Scientist: This site mixes greasy and aromatic side chains with charged and polar ones, mostly on helices. A binder has to cover the first kind without stranding the second away from water. The target is a MurR/RpiR family transcriptional regulator from Streptococcus, possibly just one domain of it.

Its sequence is: IDDTLSLLHHDSLQKATNMLVKASQIVMVSAGDAYEMGETFKNRLLKIGKLVITERRNDNLYFLASVAEVTSCFILISYSGETEQVIKIADKLVERQIPAIVLTSYGDNSLAQRFDTVLHLSTREKLVDNLGNFSSLISISMLLDILYASAFNADREVHYQKRLELSRGFEKRRMSHNPIINDHDV

The starting minibinder, 69 residues long, is: MSEKEFLEAALVALEDHKDETIDIAEELKEEGIIDEETAEELKEIAREQAEEYAEIIKEELEEVEEKEQ

A model of the two together, with the target as the first chain:
Amino acid sequence: IDDTLSLLHHDSLQKATNMLVKASQIVMVSAGDAYEMGETFKNRLLKIGKLVITERRNDNLYFLASVAEVTSCFILISYSGETEQVIKIADKLVERQIPAIVLTSYGDNSLAQRFDTVLHLSTREKLVDNLGNFSSLISISMLLDILYASAFNADREVHYQKRLELSRGFEKRRMSHNPIINDHDV
Amino acid sequence: MSEKEFLEAALVALEDHKDETIDIAEELKEEGIIDEETAEELKEIAREQAEEYAEIIKEELEEVEEKEQ
Repeated sequence: IDDTLSLLHHDSLQKATNMLVKASQIVMVSAGDAYEMGETFKNRLLKIGKLVITERRNDNLYFLASVAEVTSCFILISYSGETEQVIKIADKLVERQIPAIVLTSYGDNSLAQRFDTVLHLSTREKLVDNLGNFSSLISISMLLDILYASAFNADREVHYQKRLELSRGFEKRRMSHNPIINDHDV
Repeated sequence: MSEKEFLEAALVALEDHKDETIDIAEELKEEGIIDEETAEELKEIAREQAEEYAEIIKEELEEVEEKEQ
């Protein structure tokens, strides 16, 4: 009965989206197998002007967690929620009160317990069949795509409202100045 | 599970994940979380990613099949 959408709570997706839109920069903690998924996400977010930092080395990610502005948002990816290096980074973020979005498996795990905003991957039963790590990487990619789409939608709504405000101002000037239309001539 | 069997199962799983993402995009739209244009963008992303990964897997499968000959 549970499907991926029922694991992806509406409130959690909206919270994560708001965190991404608000953040001054985004840091992907996706070293190792998930690194390339972080690079893909970085390239997608560039389309809406969001700066995403990726890094292959966990010690550099820990350094980033230690020095990042508190207006940063981290995305922490750990299928098990028990990856030691990710938890070390998470503890630094908690200490500094820097917000993070957790992408992890379903269930109560060490990483998920540290943060309010958790997006759960597909059910574990599907992911532990014969495909192992491949299934978990695909599920991470799917969840990042969903998160991107939600952020893209939120960004477009903001830009749409801005364009409406500009249009209203422009139309007001046209009515007061110049009924002349471009099709008359030059 | 042989390498061939694993790669064939990976193609099936890839197609299933693509279809699931497409279904999720439609559900998010129906719930008002994303608009129609955004839902179509997500569906296109899912199709493109599945195509890219499938191409890589099929190339590896060809190599395995050649080795078995």

Colleague: The structures and binding effects here are all model predictions, so experiments might show something different. Each design is compared with the parent sequence, meaning the best one so far.

Scientist: What happens with A10M and E37N?

Colleague: Predicted binding is reduced. The swaps lengthen a nonpolar side chain on the binder's first helix and remove a charge from its second. Neither this design nor the start has a reliable placement on the target, so contacts cannot explain the difference.

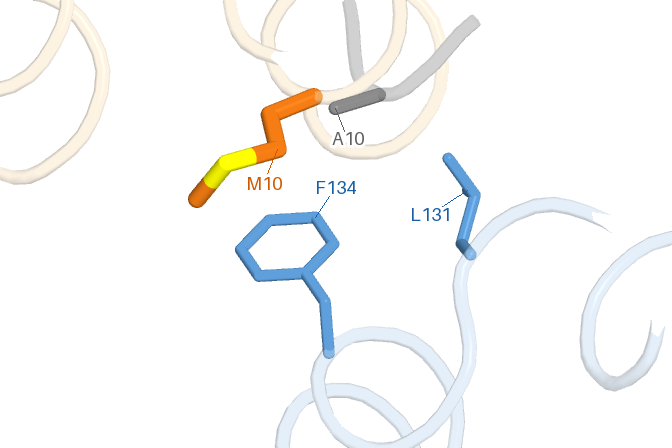
The A10M swap near target Leu131 and Phe134, with the old side chain gray, the new one orange and target residues blue. Dashes in these pictures mark polar contacts in a single prediction; only those that persist from model to model count as bonds in the text.

Scientist: And H17Y with E37V?

Colleague: That design is predicted to bind better and becomes the parent sequence. A defined pose appears, with Tyr17 on the first helix lying against target Ile138 and Met142, and Val37 on the second against target Arg156. A larger ring plausibly suits that greasy patch, though either swap could be responsible.

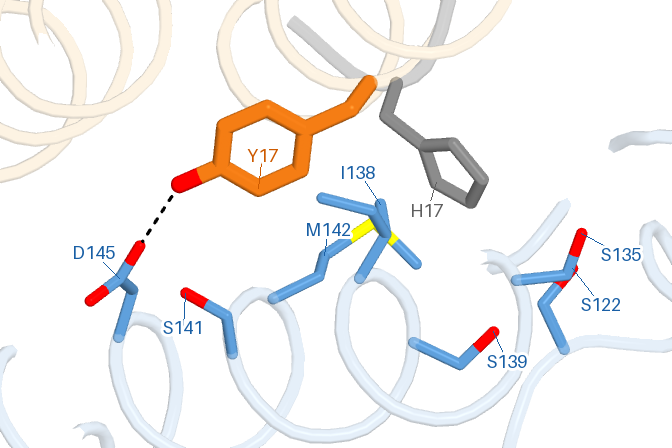
H17Y with target Ile138, Met142 and Asp145.

Scientist: How does E31L with L42F fare?

Colleague: Predicted affinity is much lower. In the parent sequence, Glu31 on the first helix only grazes target His10, while Leu42 on the second nestles against target Asp145, Ile146 and Ala149. The new design has no dependable pose. A rigid ring may fit poorly where leucine sits.

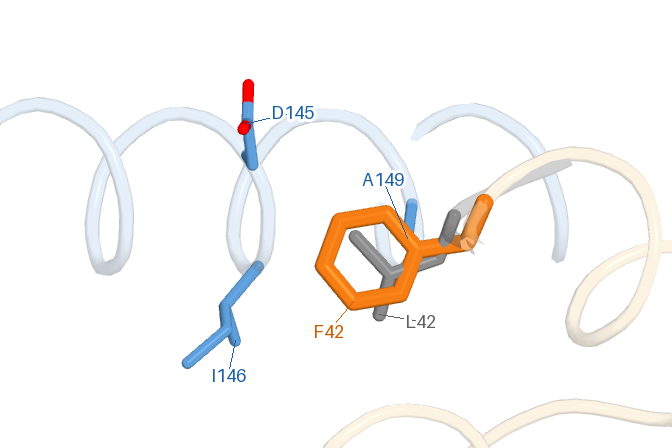
L42F with target Asp145, Ile146 and Ala149.

Scientist: What about E27F and T38W?

Colleague: The pair underperforms badly in silico, and the pose becomes uncertain. The binder's Glu27 has no consistent target partner. Its Thr38, on the second helix, rests against target Ala149, Phe152 and Asn153 and hydrogen-bonds to that asparagine. Tryptophan may be too bulky for such close quarters.

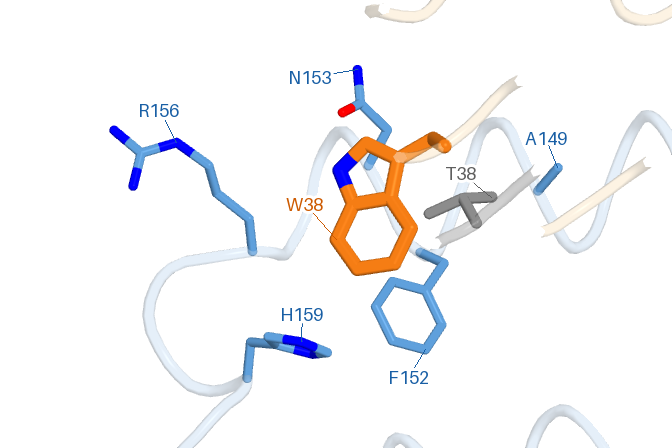
T38W with target Ala149, Phe152 and Asn153.

Scientist: What does I33F do by itself?

Colleague: Predicted binding is improved, and the swap is carried forward. In the loop between the binder's helices, Ile33 touches target His10. Phe33 reaches target Leu13 and Gln14 as well, keeping the backbone hydrogen bond to target Asn153. The broad ring seems to cover this surface more fully, even though binder Met1 loses contact with target Asn130.

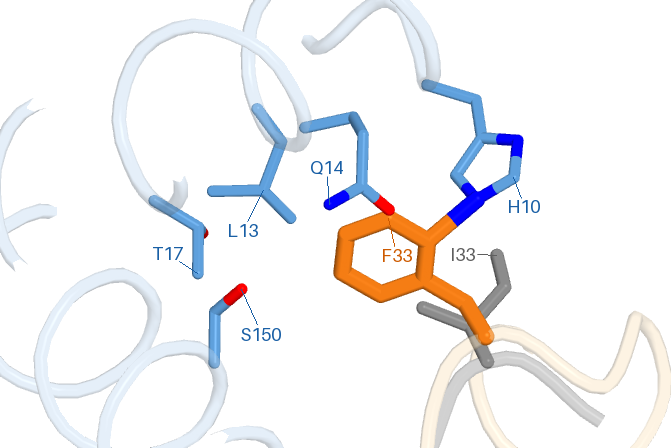
I33F with target His10, Leu13 and Gln14.

Scientist: Suppose the loop takes F33Y and D35P.

Colleague: It is predicted to bind far worse, with no trustworthy pose. The parent's Asp35 makes a salt bridge with target Arg156 and a backbone hydrogen bond to target Asn153. Proline has neither the charge nor a backbone NH, and tyrosine adds a polar hydroxyl to the ring at 33. Either could upset the loop.

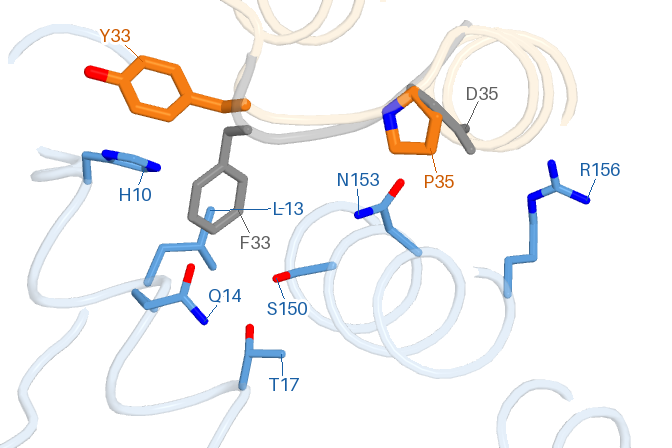
F33Y and D35P laid onto the earlier design's pose, with target His10, Leu13, Gln14, Asn153 and Arg156.

Scientist: What comes of E20L with L42F?

Colleague: Predicted affinity falls sharply, and the binder has no clear placement. Glu20, on its first helix, hydrogen-bonds to target Thr4, pairs with target Arg124 and leans on target Met142. Leucine can offer only the nonpolar contact. L42F again replaces a well-seated leucine, so the two effects cannot be separated.

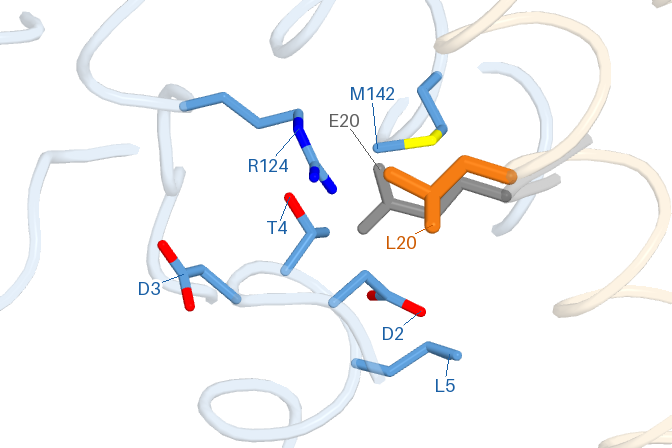
E20L with target Thr4, Arg124 and Met142.

Scientist: How about A13I and I45V?

Colleague: This design outperforms the parent sequence in silico and replaces it. On the first helix, Ala13 only brushes target Leu127 and Phe134, whereas Ile13 packs against target Leu131 and Phe134. On the second, Val45 keeps isoleucine's contacts with target Arg44, Asp145 and Tyr148. Binder Ala9 also gains target Leu131, and binder Glu41 packs and hydrogen-bonds with target Tyr148. Better filling at 13 is a plausible cause, but the trim at 45 may contribute.

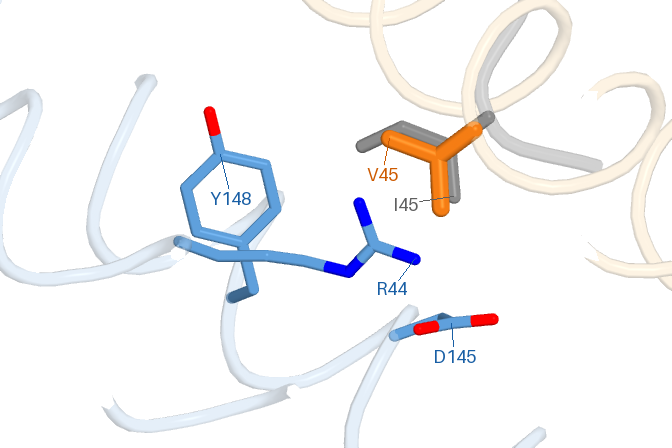
I45V with target Arg44, Asp145 and Tyr148.

Scientist: And if Y17Q comes with E41Y?

Colleague: Predicted binding is greatly reduced, leaving no reliable pose. The parent's Tyr17 covers target Ile138 and Met142 and hydrogen-bonds to target Asp145, and glutamine lacks its broad face. The parent's Glu41 lies against target Tyr148 and Phe152, hydrogen-bonding to the former, and a bulkier ring may not reproduce that fit.

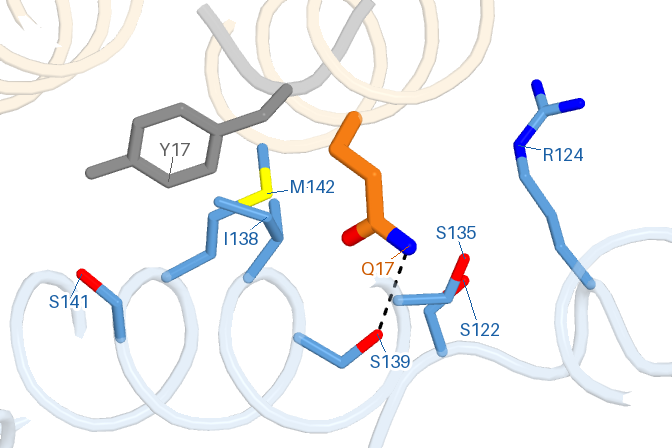
Y17Q with target Ile138, Ser141 and Met142.

Scientist: What is the result of Y17R and I24Q?

Colleague: The design is predicted to bind much worse, and its placement is uncertain. Tyr17 and Ile24, both on the binder's first helix, together cover target Ile138, Met142 and Ile146. Putting a charge and an amide against that nonpolar stretch probably costs hydration with little in return.

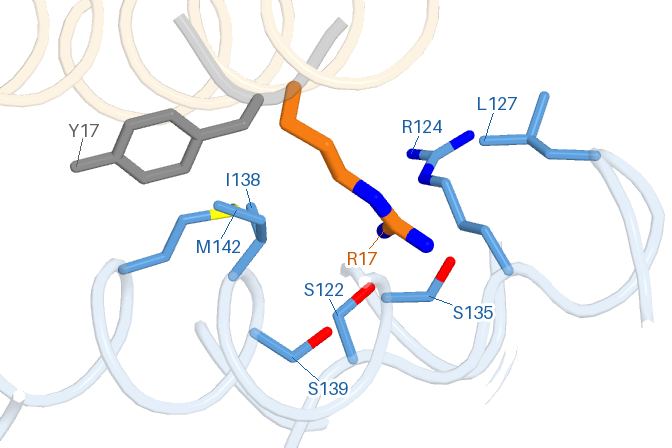
Y17R with target Arg124, Ile138 and Met142.

Scientist: What about I13L together with F33P?

Colleague: It underperforms by a wide margin in silico, with no settled pose. Leucine branches differently from the isoleucine that fits against target Leu131 and Phe134. Proline removes the aromatic cover over target His10, Leu13 and Gln14 and constrains the loop. That looks the harsher swap, but neither is tested alone.

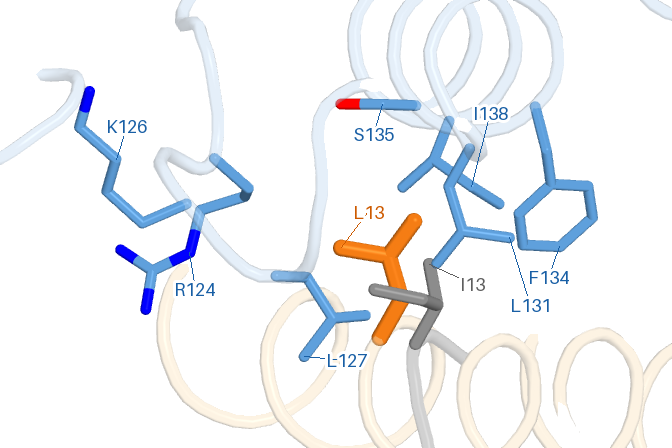
I13L with target Leu127, Leu131 and Phe134.

Scientist: How do A9I and F33L compare with the parent sequence?

Colleague: Predicted affinity is far lower. Ile9, on the first helix, touches target Leu131 just as alanine does. Leu33 keeps target His10 but loses target Leu13 and Gln14, along with the backbone hydrogen bond to target Asn153. This suggests that greasiness alone is insufficient at 33, although A9I may share the cost.

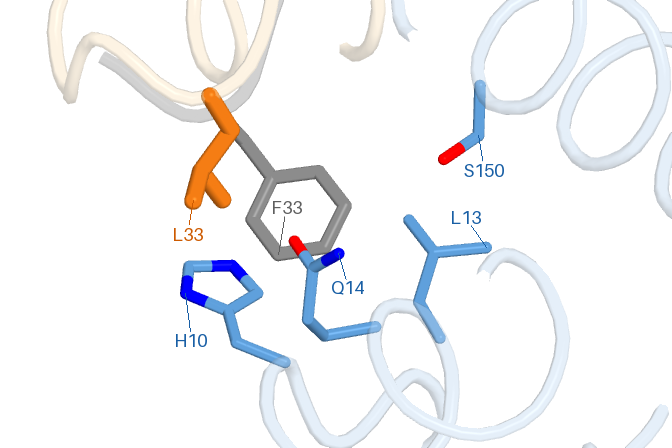
F33L with target His10, Leu13 and Gln14.

Scientist: What do D35R and E41R do?

Colleague: Predicted binding is heavily reduced, and no dependable pose remains. Both swaps reverse a charge. At 35, the binder's salt-bridge partner for target Arg156 becomes a likely source of repulsion. At 41, arginine cannot accept a hydrogen bond from target Tyr148 as glutamate can.

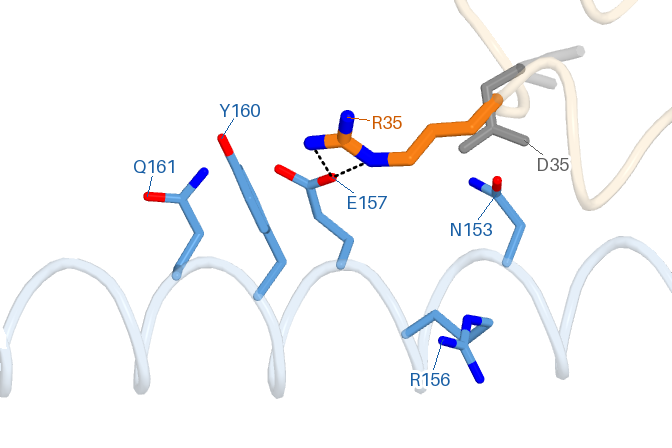
D35R with target Asn153, Arg156 and Glu157.

Scientist: And F33Y paired with D35S?

Colleague: That pair is predicted to bind far worse. Both loop residues keep their backbone hydrogen bonds to target Asn153, but Tyr33 packs only on target His10, and Ser35 has no salt bridge to target Arg156. Binder Ala9 and Ile24 also lose target Leu131 and Met142, respectively. Those backbone bonds apparently cannot make up for the lost side-chain contacts.

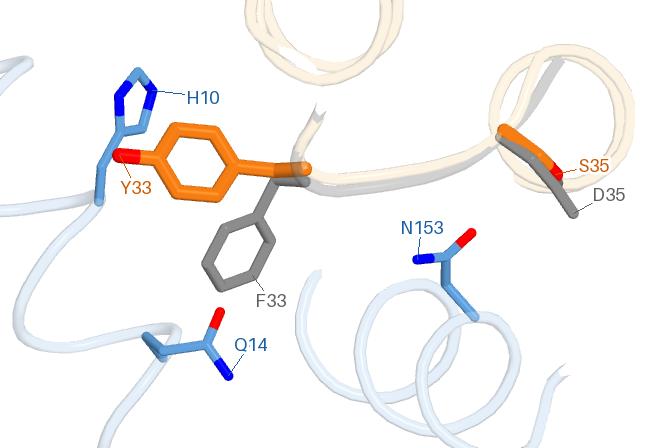
F33Y and D35S, with the old binder laid onto the new pose, beside target His10, Gln14 and Asn153.

Scientist: Where do E20K and L42M lead?

Colleague: To much lower predicted affinity and an uncertain pose. In this parent sequence, Glu20 simply rests on target Met142, and lysine may be unwelcome near target Arg124 and Lys126. Methionine at 42 stays nonpolar but lacks the branched shape that leucine sets against target Ile146 and Ala149.

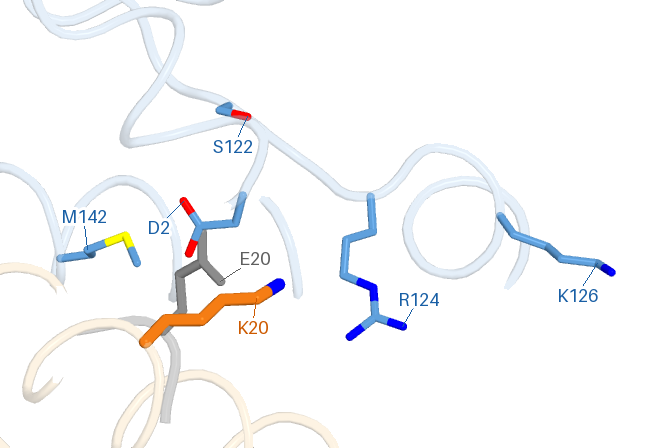
E20K with target Arg124, Lys126 and Met142.

Scientist: What happens with A10V and D35A?

Colleague: The design underperforms severely in silico, without a clear placement. Binder Ala10 sits against target Phe134, and valine is both bulkier and less suited to a helix. Alanine at 35 gives up the charge that pairs with target Arg156, as every replacement tried there does, though always alongside another swap.

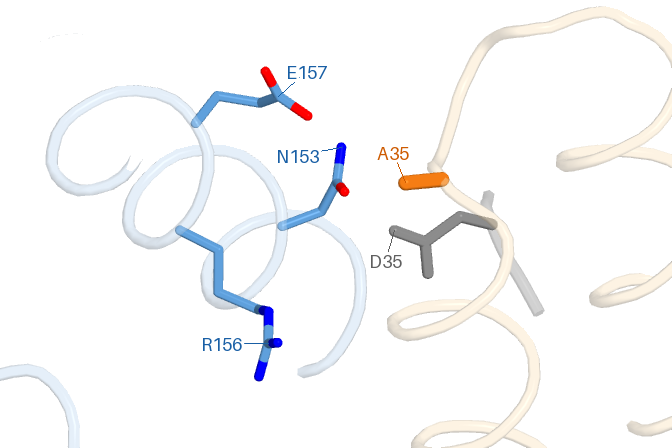
D35A with target Asn153, Arg156 and Glu157.

Scientist: How about A9M and A10W?

Colleague: Predicted binding is strongly reduced. Binder Met9 still meets target Leu131, and Trp10 reaches target Ile138 as well as Phe134. However, binder Ile13 and Leu14 both lose that phenylalanine. The added bulk may prop the first helix away, gaining contact at the expense of its neighbors.

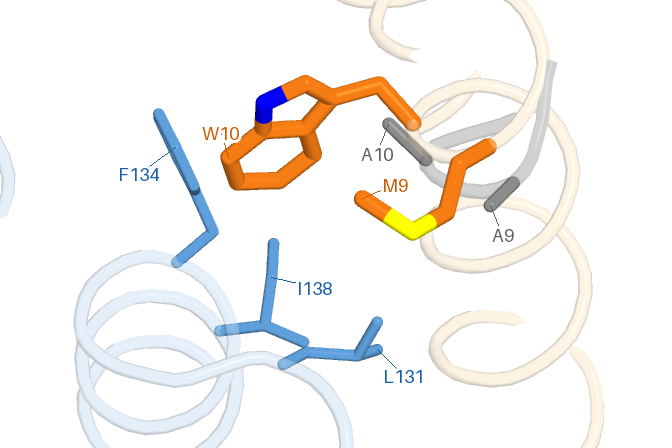
A10W and A9M with target Leu131, Phe134 and Ile138.

Scientist: And I34L with T38A?

Colleague: Predicted affinity is higher, and both swaps are kept. In the loop, Leu34 retains isoleucine's contact with target Asn153 and adds target Ala149. Ala38 gives up Ala149 and threonine's hydrogen bond to Asn153, but still lies against target Phe152 and Asn153. Binder Val37 now reaches Phe152 too. The smaller residue may make room for its neighbors, though the credit belongs to the pair.

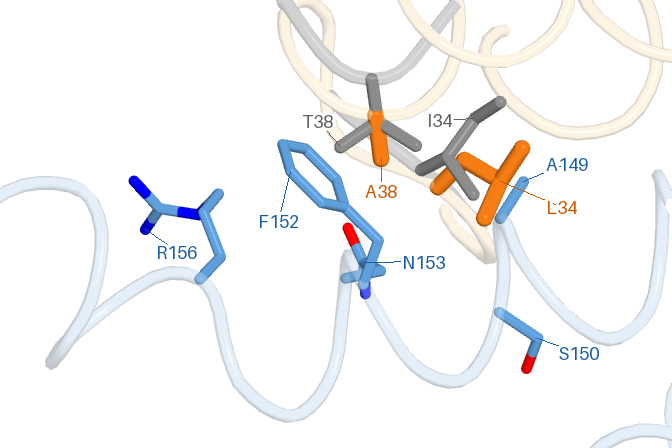
T38A and I34L with target Ala149, Phe152 and Asn153.

Scientist: Which design comes out best overall?

Colleague: That one, carrying A13I, H17Y, I33F, I34L, E37V, T38A and I45V. It is predicted to bind far better than the start, and its modelled interface is well defined.

Its sequence is: MSEKEFLEAALVILEDYKDETIDIAEELKEEGFLDEVAAEELKEVAREQAEEYAEIIKEELEEVEEKEQ

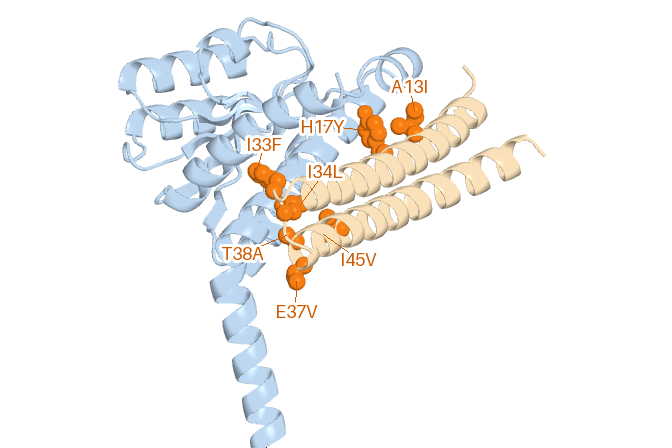
The whole final complex, with the target pale blue, the binder pale orange and side chains that differ from the start as orange spheres.

Scientist: So what does this target want from a binder?

Colleague: The predictions favor closely fitted nonpolar side chains along the first helix. Binder Ile13, Leu14, Tyr17 and Ile24 cover the stretch formed by target Leu131, Phe134, Ile138, Met142 and Ile146, with small alanines at 9 and 10. In the loop, they favor Phe33 against target His10, Leu13 and Gln14, the only gain traced to a single swap, and Leu34 beside target Ala149. The second helix does best with compact Val37 and Ala38 at target Phe152, Leu42 at target Ile146 and Ala149, and Val45 near target Arg44.

Polar contacts accompany that packing. Binder Asp35 pairs with target Arg156, and Asp16 with target Lys126. Binder Glu20 hydrogen-bonds to target Thr123, Glu41 to target Tyr148, Gln49 to target Arg44, Ser141 and Asp145, and the loop backbone to target Asn153.

The predictions argue against extra bulk at binder positions 9, 10, 38 and 42, against giving up the aromatic ring at 17 or the phenylalanine at 33, and against removing the acids at 20, 35 and 41. Those warnings come mostly from paired swaps, so they apply more firmly to the combinations than to any one residue.